# Mutations in a minibinder against Csm2

The target was the bacterial CRISPR type III-A protein Csm2: MTERPAEPFRDRWARLSVCEQMANIGSEVGRGLNWRNKGNEDQSRKAVIRALDLLNLSLDTVRPFSRLKEFARLREALVDYFFESNQFASSEKLWRSYFDHFNYFARRNR

The starting design was a 70-residue minibinder: MSFAKLYFKYSNKKSREKQLENLFIKFYKQVGSLEEAKKEFLELIPGYLKKHQKKKRKFLKKLVKAAEKQ

The target's site was mostly helical, with nonpolar patches around I49, L52 and F83 and around F65, L68 and A72, bordered by charged residues. Binder helix 1 lay on the first patch, and helices 2 and 3 on the second.

All structures and outcomes here were computed, and none was checked by experiment. Each candidate was made from the running best and compared with it.

## Q19K

Q19K, in binder helix 2, was predicted to be harmless. Glutamine had made a backbone hydrogen bond with target R75, which lysine only grazed, so that bond seemed dispensable. The starting design remained the running best.

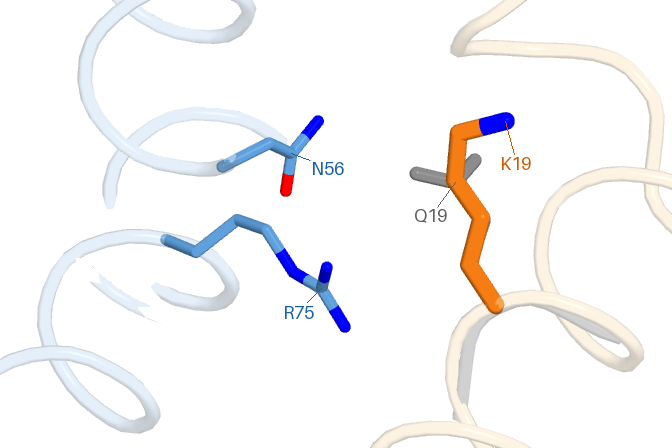
Q19K near target N56 and R75, with the old side chain gray, the new one orange and target residues blue. Only one of the repeated predictions is pictured each time, with dashes for its possible hydrogen bonds; the discussion ignores those that don't recur across predictions.

## Q19F

Q19F was predicted to weaken binding greatly. The ring packed against target L59 and R75 in place of the hydrogen bond. Binder F3 and Y7 lost contact with target I49, but that had also happened with lysine. A rigid ring may have suited this spot less than a flexible polar chain.

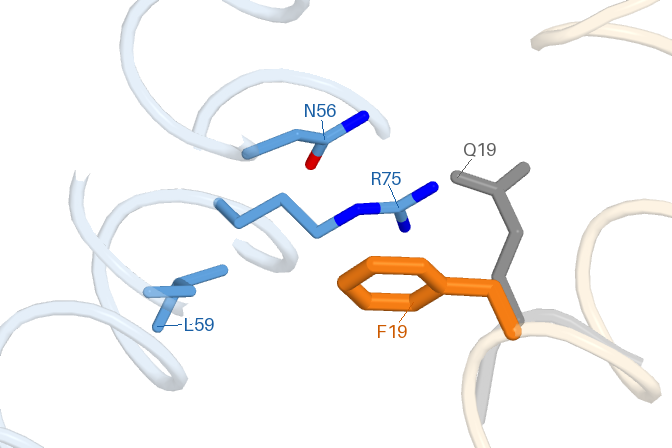
Q19F with target N56, L59 and R75.

## F27H

F27H, in helix 2, was predicted to be very harmful. Phenylalanine had nestled among target F65, L68, K69 and A72, and with histidine no reliable binding arrangement emerged. The smaller, more polar ring probably matched this greasy patch poorly.

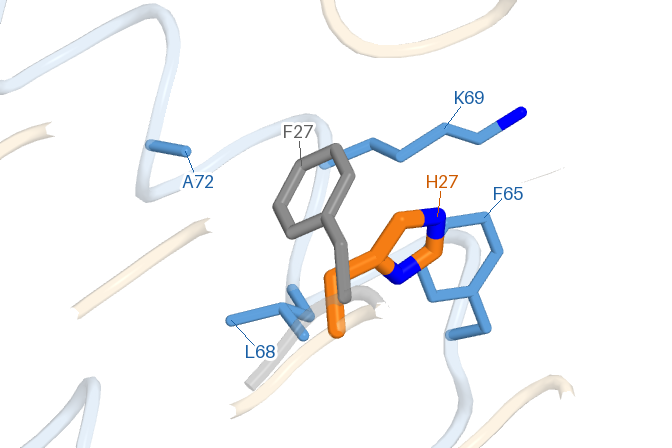
F27H laid onto the earlier design's pose, with target F65, L68, K69 and A72.

## Y10T

In helix 1, Y10T was predicted to weaken binding. Tyrosine had packed against target I49, L52 and F83 while hydrogen bonding to D53 and N56. Threonine, apparently too short, held no lasting contact. The binder shifted, and its Y7 lost target R45 and F83 as hydrogen-bonding and packing partners, respectively.

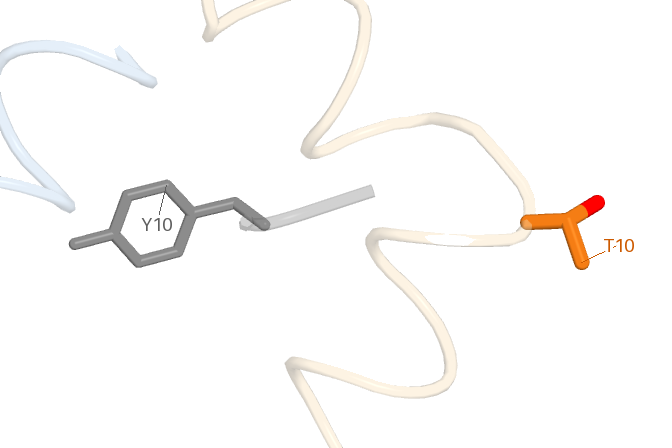
Y10T, with the old binder laid onto the new pose and no target residue near enough to draw.

## E40K

E40K, in helix 3, was predicted to be strongly harmful. Glutamate had formed a salt bridge with target K69. Lysine still touched target F65 but put a positive charge beside K69, and repulsion was the likely cost, even though binder E43 picked up the bridge.

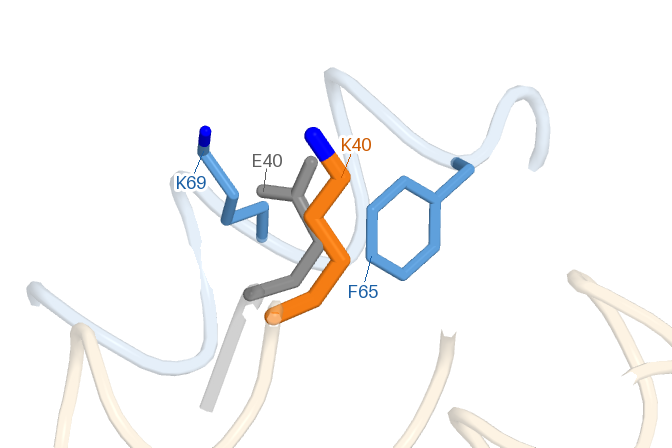
E40K with target F65 and K69.

## F3M, L6Y and L23V

Together, F3M, L6Y and L23V were predicted to be harmless. In helix 1, M3 gave up phenylalanine's packing on target K46 and I49 and merely brushed D42 and R45, while Y6 kept leucine's contact with I49. In helix 2, V23 scarcely reached target A72. These positions appeared tolerant, but the mutations were not kept.

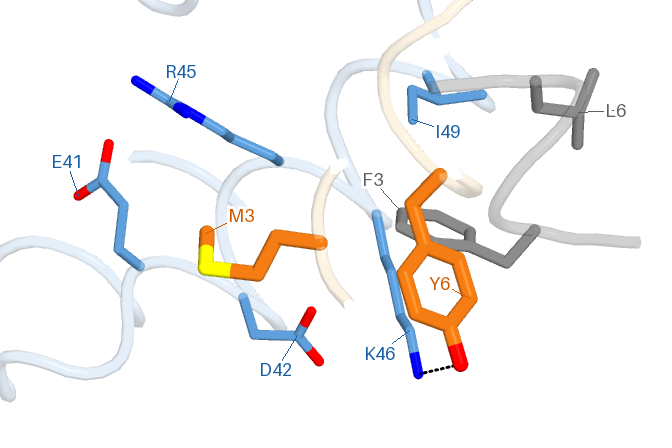
F3M and L6Y near target D42, R45, K46 and I49, with the old binder laid onto the new pose.

## Y7W, Y10K and K26Y

Y7W, Y10K and K26Y were jointly predicted to weaken binding severely, and the binder could not be placed with confidence. The mutations replaced both tyrosines on the target's I49 and F83 patch and removed helix 2's salt bridge with target D60. Their individual effects could not be separated.

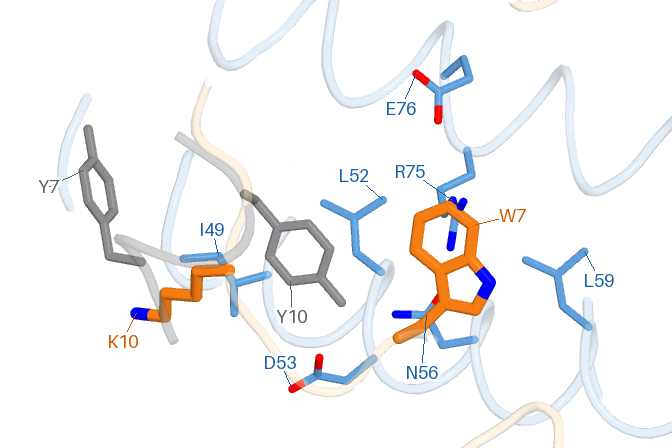
Y10K and Y7W laid onto the earlier design's pose, near target I49, L52, D53 and N56.

## F27T

F27T was predicted to be very harmful. As with histidine, no trustworthy pose was found. A short, polar threonine presumably could not cover the surface between target F65 and A72.

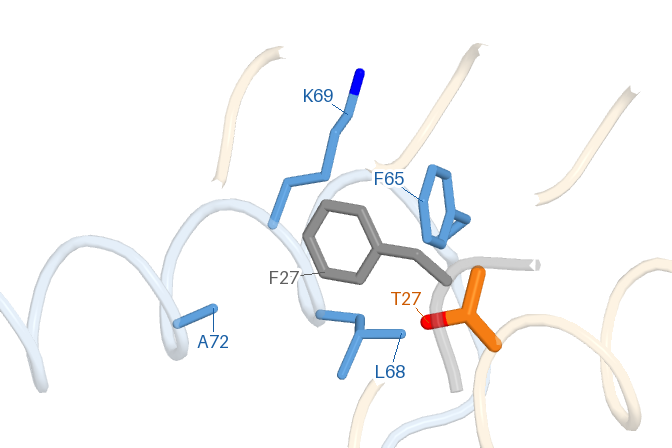
F27T with target F65, L68, K69 and A72.

## Q30E

Q30E, in helix 2, was predicted to weaken binding. Glutamate gained a salt bridge with target R63 and still touched F65, but lost glutamine's packing on L68 and its hydrogen bond to the V62 backbone. An amide can donate a hydrogen bond and a carboxylate cannot, which may have outweighed the new charge pair.

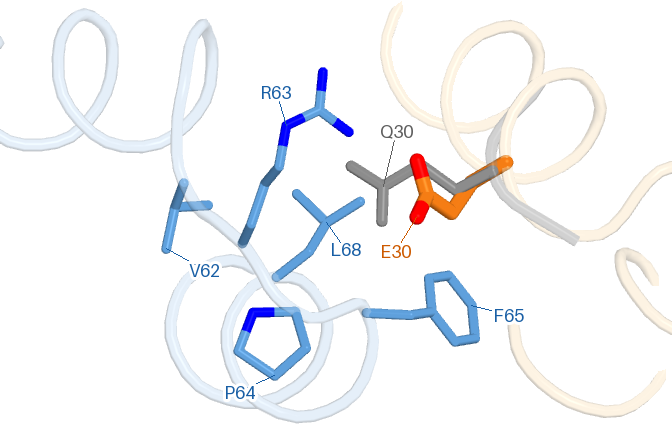
Q30E with target V62, R63, P64, F65 and L68.

## F27K

For F27K, the predicted effect was severely harmful, again without a dependable pose. Lysine would have brought a charge into the nonpolar patch, beside target K69. The three substitutions together suggested a need for a large hydrophobic side chain.

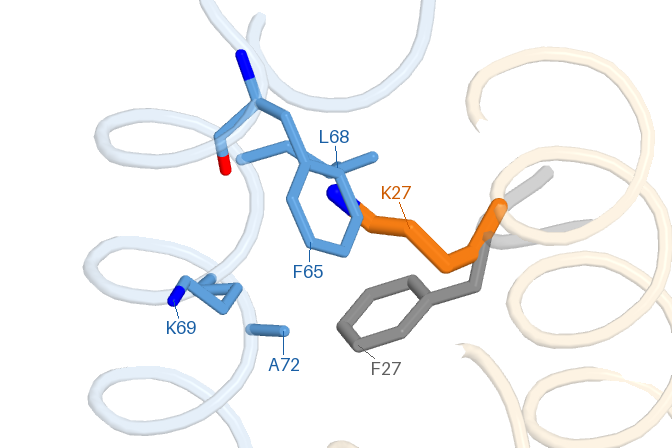
F27K laid onto the earlier design's pose, with target F65, L68, K69 and A72.

## V31L

V31L, in helix 2, was predicted to strengthen binding. Both residues packed against target F65, and the longer leucine may have fitted the ring more snugly. Elsewhere, binder E43 gained a salt bridge with target K69, and binder R16 came near the like-charged target R75. This candidate became the running best.

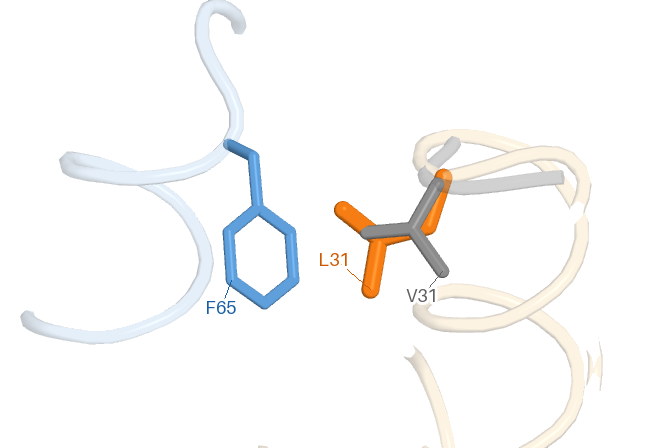
V31L with target F65.

## Y7T, R16W and F27A

The combination of Y7T, R16W and F27A was predicted to be very harmful. Of tyrosine's target partners R45, I49 and F83, T7 kept only F83. W16, in helix 2, traded salt bridges with target E76 and E84 for packing on L59, A72 and R75. A27 touched only target F65, and the binder moved. The result fitted the earlier sensitivity of position 27, although no single mutation could be blamed.

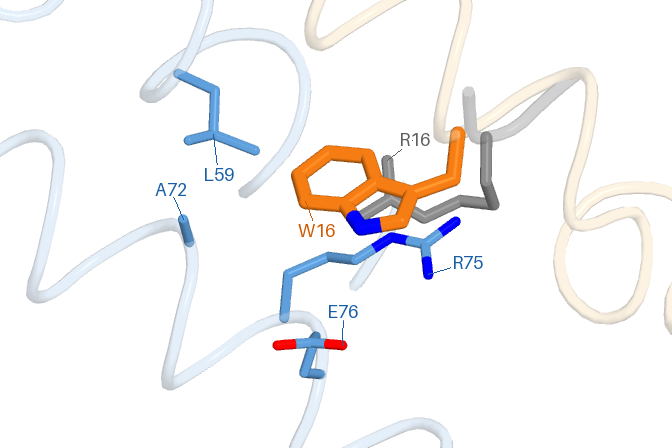
R16W near target L59, A72, R75 and E76, with the old binder laid onto the new pose.

## Y10M

Y10M was predicted to be harmful. Methionine packed against target L52, V79 and F83, but lost I49 and the hydrogen bonds to D53 and N56. Nonpolar packing alone seemed unable to replace a ring with a hydroxyl.

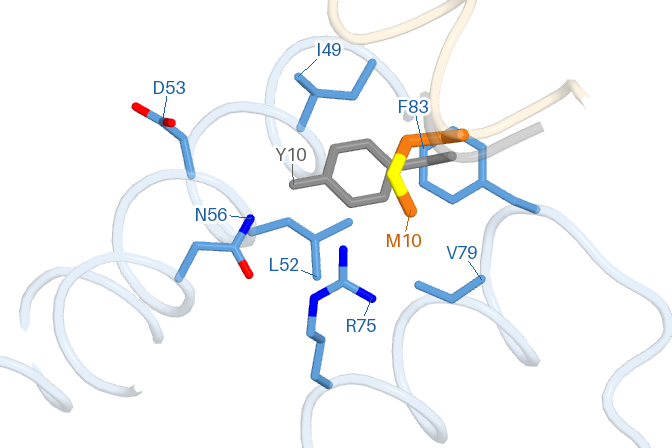
Y10M with target I49, L52, D53, N56, V79 and F83.

## Y10T on the V31L background

With L31 in place, Y10T was again predicted to weaken binding. Threonine only skimmed target D53, the binder shifted, and its Y7 came away from target R45 and F83. Y10 therefore seemed to help seat its neighbor too.

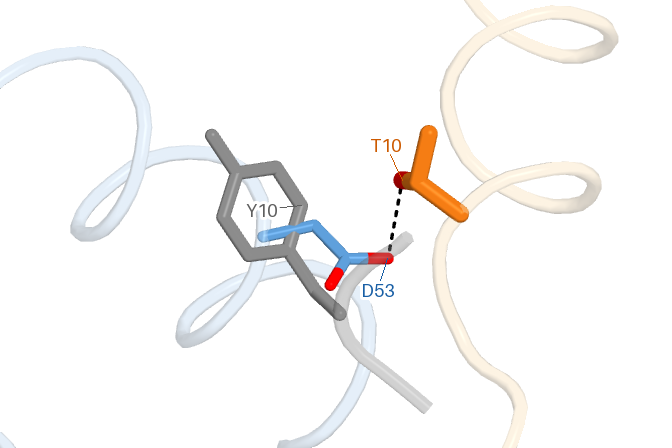
Y10T near target D53, with the old binder laid onto the new pose.

## K26E

K26E, in helix 2, was predicted to be harmful. Lysine had packed against target L59 and formed a salt bridge with D60. Glutamate paired with target R63 and touched L68 instead. As at position 30, a bridge to R63 apparently did not repay what was lost.

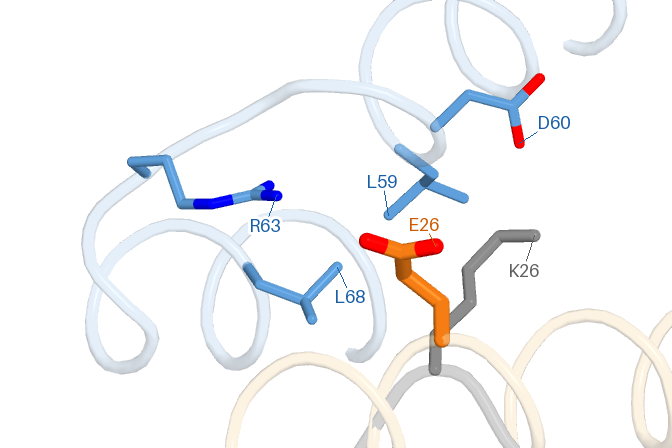
K26E with target L59, D60, R63 and L68.

## Y10N

Y10N was predicted to weaken binding. Asparagine made only a glancing contact with target I49 and neither of tyrosine's hydrogen bonds. The binder shifted, and its F3 and L6 left I49. Polarity without reach was seemingly not enough.

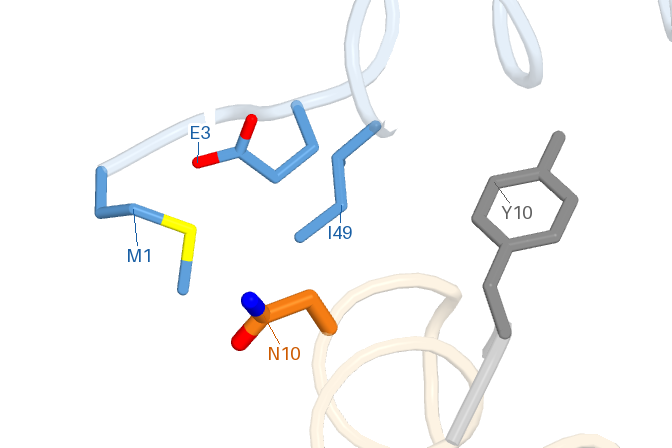
Y10N near target M1, E3 and I49, with the old binder laid onto the new pose.

## L44V

In helix 3, L44V was predicted to be helpful. Valine packed against target A72 and R73 just as leucine had, while binder Q19 and Q30 lost backbone hydrogen bonds with the target. The contacts did not explain the gain. L44V joined V31L in the running best.

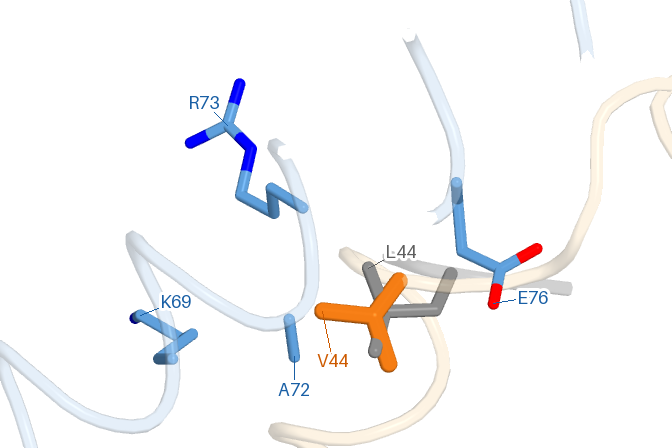
L44V with target K69, A72, R73 and E76.

## F3Y, L6K and K51A

F3Y, L6K and K51A together were predicted to strengthen binding. Y3 packed against target K46 and I49, where phenylalanine had by then touched only K46. K6 kept leucine's contact with I49 and added a salt bridge with target D53, a pairing suited to lysine's long nonpolar stem and charged tip. In a binder loop, A51 gave up a faint contact with target Q87. No mutation could be credited alone, and all three were kept.

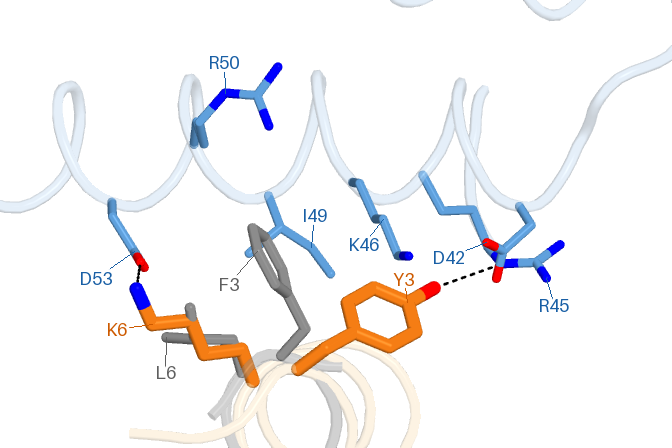
F3Y and L6K with target D42, R45, K46, I49, R50 and D53.

## The final design

The best design overall carried F3Y, L6K, V31L, L44V and K51A: MSYAKKYFKYSNKKSREKQLENLFIKFYKQLGSLEEAKKEFLEVIPGYLKAHQKKKRKFLKKLVKAAEKQ

Its modelled interface was confident, and it was predicted to bind far better than the starting design.

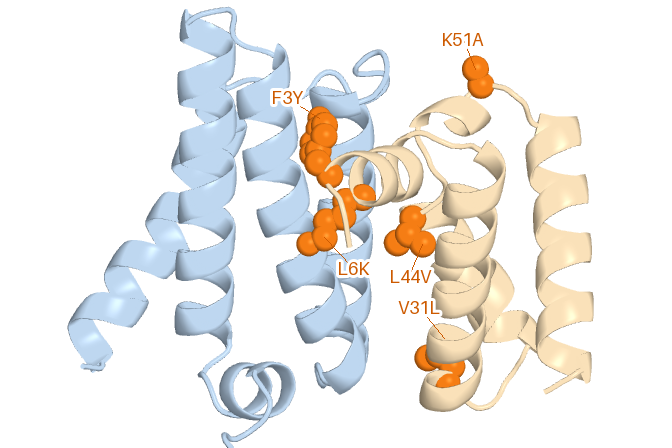
The final complex, with the target pale blue, the binder pale orange and the changed side chains as orange spheres.

## What Csm2 wants from a binder

The predictions favored an aromatic anchor on each nonpolar patch. Binder F27 covered target F65, L68, K69 and A72, and polar or charged replacements were very harmful in the models. Binder Y10 combined packing on target I49, L52 and F83 with hydrogen bonds to D53 and N56, which neither methionine nor short polar residues matched. Binder Y7 shared that patch but was never changed alone.

Around the anchors, the predictions favored leucine at binder position 31 against target F65, valine at 44 against A72 and R73, and glutamine over glutamate at 30. They also favored complementary charges: an acid at 40 facing target K69 and a base at 26 facing D60. Binder K6, K9 and R16 paired with target D53 or E76, though their separate contributions were untested.

The changes to avoid, on these predictions, were shrinking either anchor, reversing the charge at 26 or 40, placing phenylalanine at 19, and trading existing contacts for a salt bridge with target R63.